Q: The site on this Streptomyces DUF5133 domain-containing protein mixes greasy side chains with acidic and basic ones. How can a nanobody cover the former without stranding the charges?

Target: MLMPDTSVITRLIARYRAQEHYVLAAPHDDSARRRFEDTAYTLCVLMCERTARDALLAAETYVGRRIRSAAPAVGEGAASGGR

Starting nanobody: QVQLQESGGGLVQAGGSLRLSCTTSGFTSDIIEKSWFRQAPGEEREFVGAIFRAGDVTYYADSVKGRFTISRDNAKNTFYLQMNSLKTEDTAVYYCAAKRSGRVRGLAARNFDYWGQGTQVTVSS

A: Comparing mutations offers clues, though every structure, gain and loss here is computed rather than measured. Each design is judged against the parent sequence, the best so far. Numbering is sequential along each chain, not an antibody scheme.

Q: Binder Arg53 salt-bridges target Asp38, Lys99 hydrogen-bonds to target Tyr41, and Gly106 grazes target Val45. Are Arg53→Asp, Lys99→Tyr and Gly106→Tyr worth keeping?

A: No, predicted binding declines sharply, and no reliable pose emerges. Placing an acid beside target Asp38 may contribute.

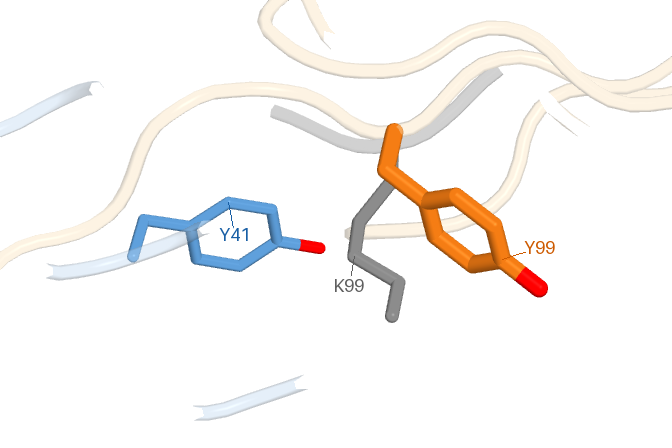
Lys99→Tyr overlaid on the parent pose near Tyr41, with the old side chain gray, the new orange and the target blue. Only one of the repeated predictions is pictured each time, with dashes for its possible hydrogen bonds; a bond that most other predictions lack is treated as absent in the text.

Q: Binder Val57 touches target Thr42, Arg105 touches target Cys44 and Val45, and Ala108 has no steady partner. Would Val57→Ile, Arg105→Pro and Ala108→Arg raise or lower binding?

A: Raise it, the predictions say, so all three join the parent sequence. Ile57 reaches target Val8 and Leu12, Pro105 adds target Tyr41, and Arg108 stays unengaged. Broader nonpolar packing is the likely reason.

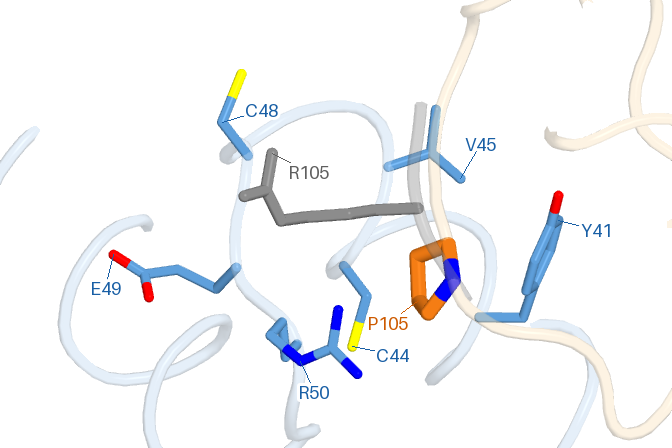
Arg105→Pro beside target Tyr41, Cys44 and Val45.

Q: Binder Glu33 hydrogen-bonds to target Tyr41, which Pro105 also touches. Binder Tyr59 lies against target Leu2, Pro4 and Leu46 and bonds to Met3's backbone. Does Glu33→Leu with Tyr59→Met and Pro105→Ile at least match the parent?

A: No, it is predicted to fall far short. Met59 lacks the backbone bond, and binder Leu33, Ile105 and Phe52 all lose target Tyr41, probably undermining the interface's center.

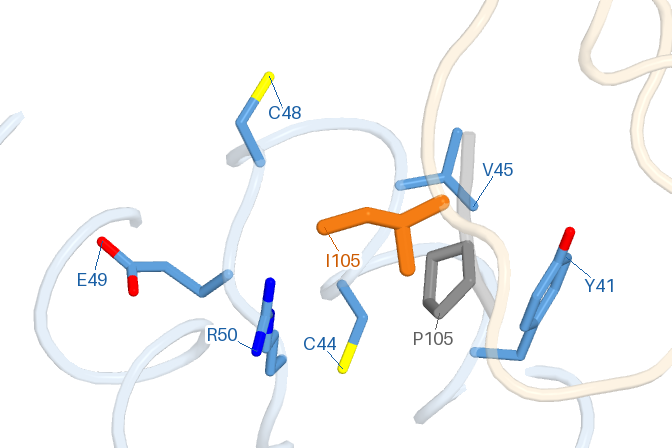
Pro105→Ile beside target Tyr41, Cys44, Val45 and Cys48.

Q: Binder Ala54 touches target Asp38, and Leu107 touches target Leu2 and Val45. Would Ala54→Arg with Leu107→Phe lose grip?

A: Yes, its modelled grip loosens greatly. Arg54 salt-bridges Asp38, but Phe107 trades Leu2 for target Met1, and binder Tyr59 loses target Met3 and Pro4. Those losses may outweigh the new bridge.

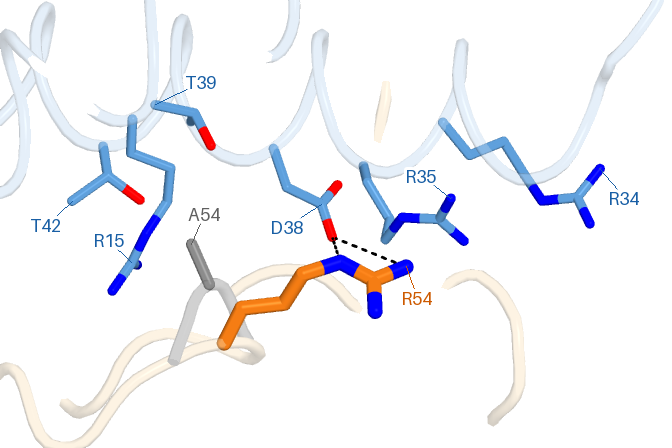
Ala54→Arg near target Arg35 and Asp38.

Q: With binder Lys99 on target Tyr41 and Leu107 on target Leu2 and Val45, would Lys99→Phe plus Leu107→Tyr give me a better binder?

A: No, a much worse one is predicted. The pose is too uncertain to interpret, though two added rings may crowd the interface.

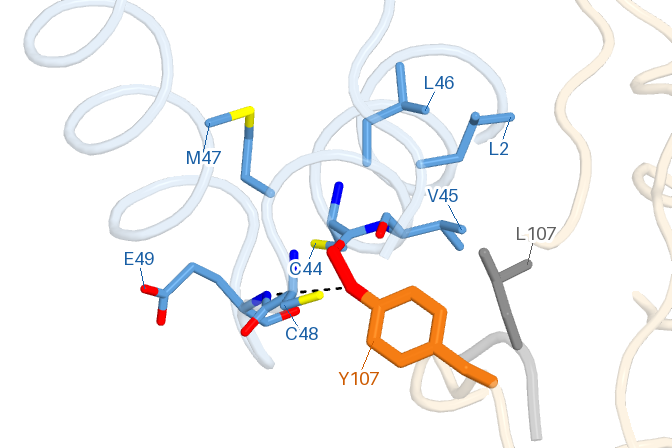
Leu107→Tyr near target Leu2 and Val45.

Q: Binder Arg100 and Gly102 lack steady contacts, while Gly106 grazes target Tyr41 and Val45. Would I regret ordering Arg100→Val, Gly102→Arg and Gly106→Ser?

A: No, predicted binding improves, and all three carry forward. Arg102 bridges target Glu37 and Asp38 and leans on Tyr41, although binder Ile32 leaves Asp38. Val100 and Ser106 add no contacts, so charge pairing is plausible, though not isolated.

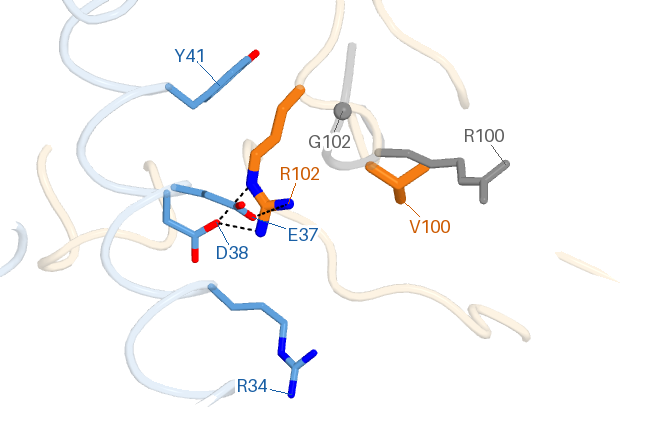
Gly102→Arg and Arg100→Val with target Glu37, Asp38 and Tyr41.

Q: Binder Tyr59 holds the target's N-terminal loop, while Pro105 and Leu107 share target Val45. Are Tyr59→Thr, Pro105→Trp and Leu107→Met worth adopting?

A: No, computed binding drops steeply. The binder shifts, Trp105 finds no steady partner, Met107 moves to target Tyr41 and Cys44, and binder Arg102 loses its bridge to target Asp38. Tryptophan may be too bulky here.

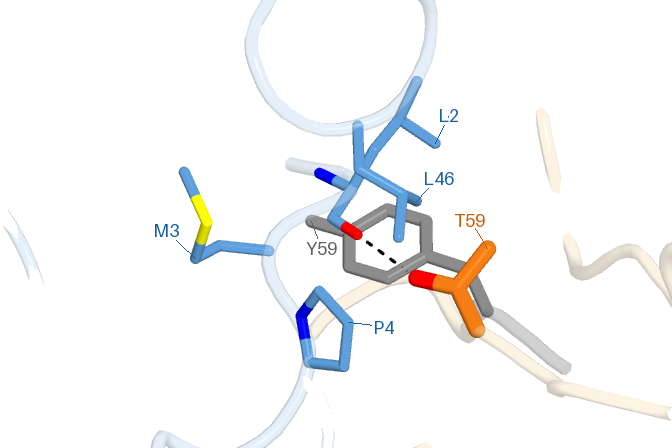
Tyr59→Thr beside target Leu2, Met3, Pro4 and Leu46.

Q: Binder Arg53 and Ala54 meet target Asp38, and Tyr59 bonds to target Met3. Which way would Arg53→His, Ala54→Asn and Tyr59→Ile move binding?

A: Far down, by prediction. Asn54 gains hydrogen bonds to target Arg15, Thr39 and Thr42, but these apparently cannot replace the lost Arg53 salt bridge and Tyr59 backbone bond.

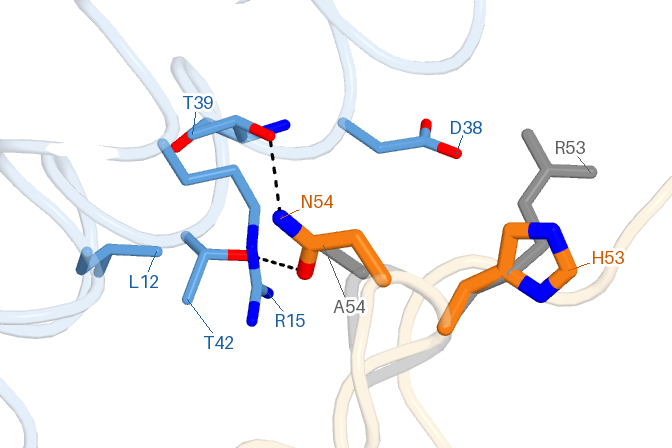
Ala54→Asn and Arg53→His near target Arg15, Asp38, Thr39 and Thr42.

Q: Binder Arg53 bridges target Asp38, and Pro105 nestles against target Tyr41, Cys44 and Val45. Does Arg53→Lys with Pro105→Leu meet the parent's standard?

A: No, its predicted binding falls short. Lys53 keeps the bridge, but Leu105 only brushes target Arg50, suggesting that proline's packing is missed.

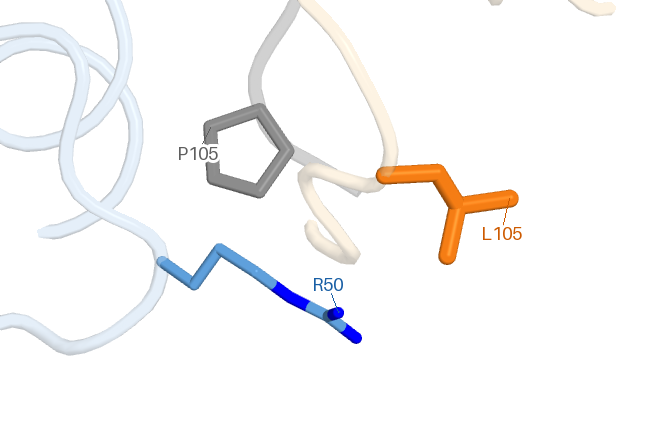
Pro105→Leu near target Arg50, with the parent overlaid on the new pose.

Q: Binder Glu33 hydrogen-bonds to target Tyr41, and Phe112 has no steady contact. Would Glu33→Ala with Phe112→Met loosen the grip?

A: Yes, it is expected to loosen. Ala33 hardly reaches Tyr41 and Met112 remains unengaged, so the missing hydrogen bond is the likelier cause.

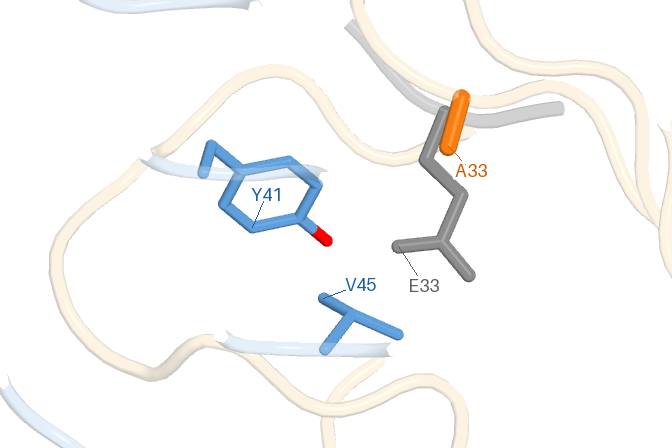
Glu33→Ala beside target Tyr41 and Val45.

Q: Binder Arg53 pairs with target Asp38, Tyr59 bonds to target Met3, and Ser106 skims target Tyr41 and Val45. Would Arg53→His, Tyr59→Phe and Ser106→Val make a better binder?

A: No, the prediction is far worse. Phe59 preserves the ring's packing but lacks the bonding hydroxyl, His53 only grazes Asp38, and Val106 adds no contact. Losing two polar links probably hurts.

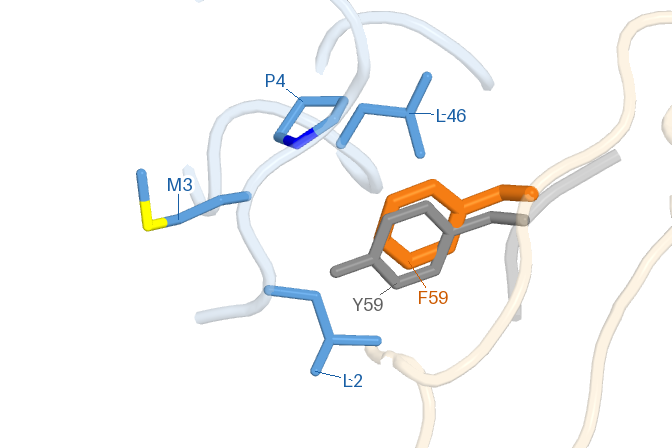
Tyr59→Phe beside target Leu2, Met3, Pro4 and Leu46.

Q: Binder Gly55 brushes target Arg15, and Pro105 sits on target Tyr41, Cys44 and Val45. Would I regret Gly55→Leu with Pro105→Phe?

A: Probably; modelled binding worsens. Leu55 gains target Arg11, Leu12 and Arg15, but the pose moves, Phe105 leaves proline's patch, and binder Tyr59 loses its backbone bond. The displacement seems to cancel any benefit.

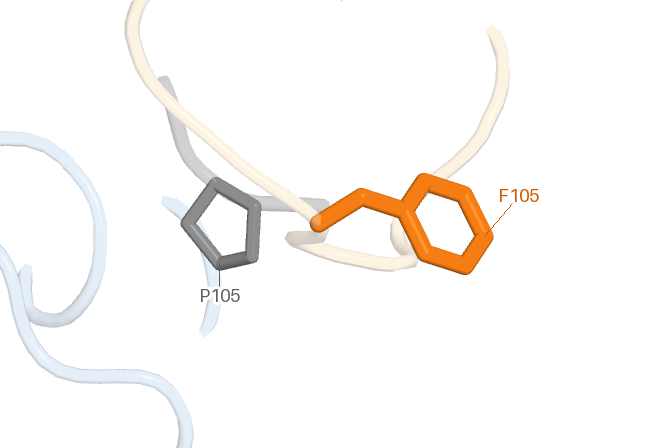
Pro105→Phe with the parent overlaid on the new pose and no target residue near enough to draw.

Q: Binder Glu33 and Pro105 both contact target Tyr41, while Val100 has no steady partner. Are Glu33→Leu, Val100→Arg and Pro105→Arg worth keeping?

A: No, predicted binding declines greatly. Arg105 retains the patch and bonds to target Arg50's backbone, but Leu33 cannot hydrogen-bond to Tyr41. That loss, or losing proline's rigidity, may be responsible.

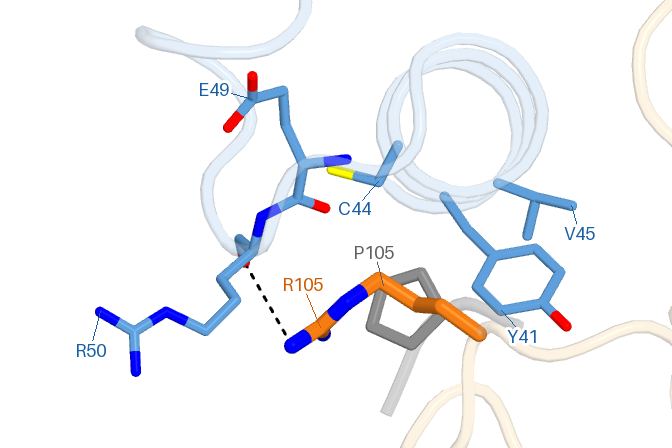
Pro105→Arg beside target Tyr41, Cys44, Val45 and Arg50.

Q: Binder Gly55 scarcely reaches target Arg15, and Phe112 makes no lasting contact. Would Gly55→Glu with Phe112→Met raise or lower binding?

A: A rise is expected, and both enter the parent sequence. Glu55 salt-bridges target Arg11 and Arg15, while Met112 stays uninvolved. Complementary charge probably helps, though neither mutation appears alone.

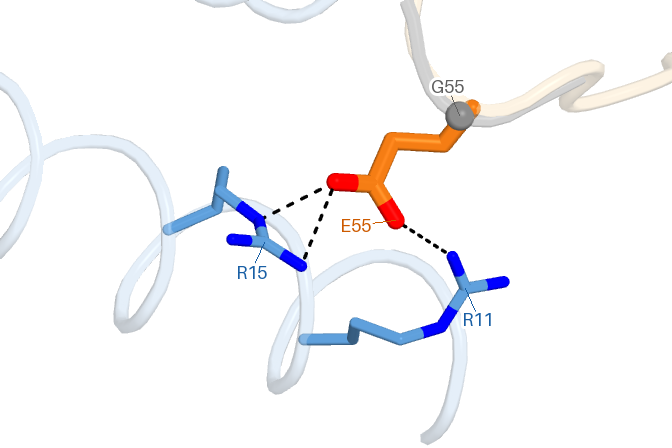
Gly55→Glu beside target Arg11 and Arg15.

Q: Binder Tyr59 holds the target's N-terminal loop, Ser101 grazes target Tyr41, and Pro105 rests against that ring. Does Tyr59→Met with Ser101→Trp and Pro105→Leu clear the parent's bar?

A: No, it falls far short in prediction. Trp101 reaches target Arg34 and Glu37, but the pose shifts, Met59 leaves the loop and Leu105 disengages. Binder Arg102 loses both salt bridges, likely compounding the damage.

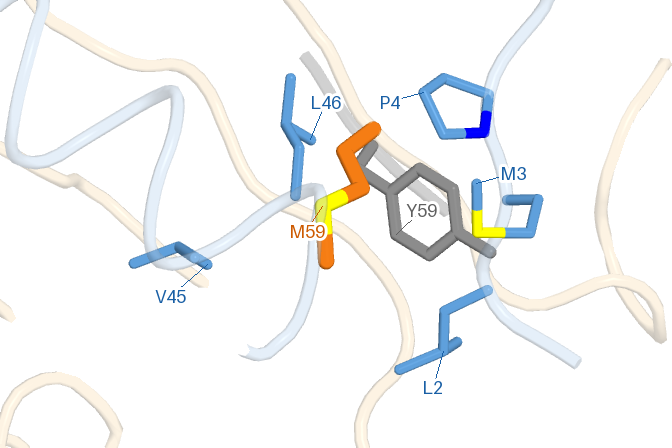
Tyr59→Met near target Met3, Val45 and Leu46.

Q: Binder Ile57 touches target Val8, Leu12 and Thr42, Pro105 covers the patch around target Val45, and Arg108 is unengaged. Would Ile57→Trp, Pro105→Glu and Arg108→Leu cost grip?

A: Yes, predicted grip weakens severely, leaving no trustworthy pose. Excess bulk at 57 or charge against a nonpolar patch could explain it.

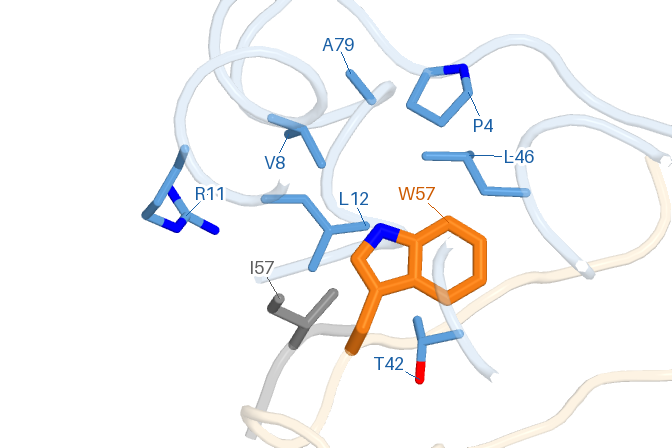
Ile57→Trp near target Val8, Leu12 and Thr42.

Q: Binder Glu33 and Pro105 meet target Tyr41, and Glu55 bridges target Arg11 and Arg15. Would Glu33→Gln, Glu55→Leu and Pro105→Arg give me a better binder?

A: No, a far worse one, as computed. Gln33 keeps the hydrogen bond, but Leu55 offers only packing and Arg105 misses target Val45. The lost salt bridges probably contribute.

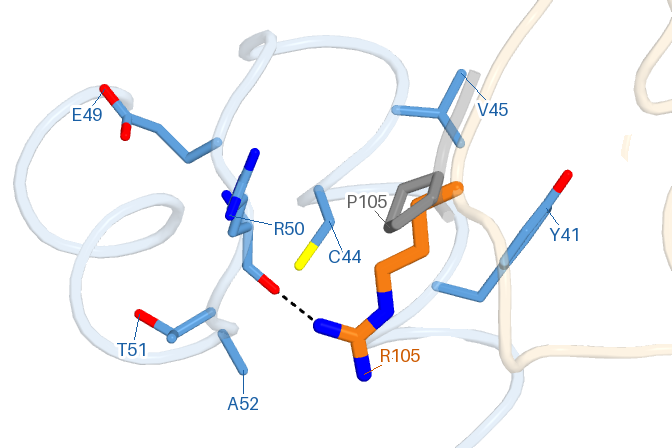
Pro105→Arg near target Tyr41, Cys44 and Arg50.

Q: Binder Arg53 bridges target Asp38, Lys99 now only skims target Tyr41, and Asn111 lacks a steady partner. Would I regret Arg53→Ala, Lys99→Ile and Asn111→Gln?

A: Probably; predicted binding gets much worse. Ile99 meets Tyr41, but Ala53 disengages, the pose shifts and binder Tyr59 loses its backbone bond. Arg53 may help position the binder.

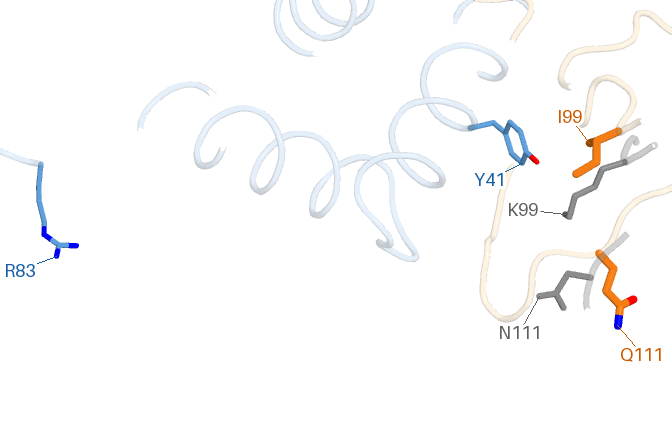
Lys99→Ile and Asn111→Gln with target Tyr41 and Arg83.

Q: Which design comes out best?

A: The one carrying Gly55→Glu, Val57→Ile, Arg100→Val, Gly102→Arg, Arg105→Pro, Gly106→Ser, Ala108→Arg and Phe112→Met. It is predicted to bind far better than the start, with a confidently modelled interface.

Final nanobody: QVQLQESGGGLVQAGGSLRLSCTTSGFTSDIIEKSWFRQAPGEEREFVGAIFRAEDITYYADSVKGRFTISRDNAKNTFYLQMNSLKTEDTAVYYCAAKVSRRVPSLRARNMDYWGQGTQVTVSS

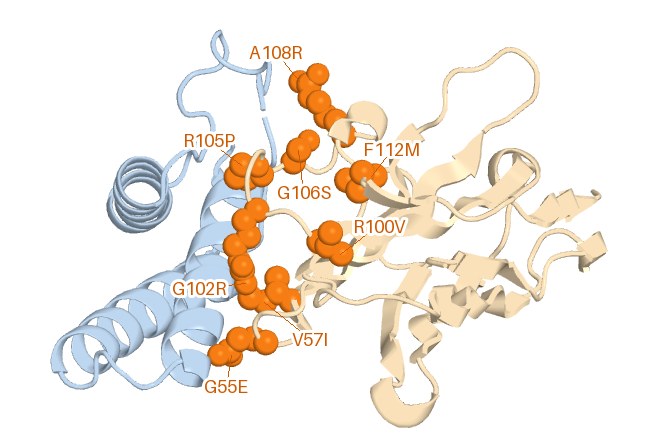
The final complex, with the target pale blue, the binder pale orange and mutated side chains as orange spheres.

Q: What does this target want from a binder?

A: The predictions favor a nonpolar center flanked by matched charges. Binder Phe52, Pro105 and Leu107 surround target Val45, while Ile57 reaches target Val8 and Leu12. Arginines at binder 53 and 102 suit the target's acidic Glu37–Asp38 patch, Glu55 suits target Arg11 and Arg15, and framework Lys65 pairs with target Asp5. Binder Glu33 and Tyr59 supply hydrogen bonds to target Tyr41 and the Met3 backbone, respectively.

They disfavor sacrificing those polar links, replacing Pro105, or putting aromatic rings at binder 57 or 107, even when new contacts appear. Because the mutations come in groups, each single-position preference remains an inference.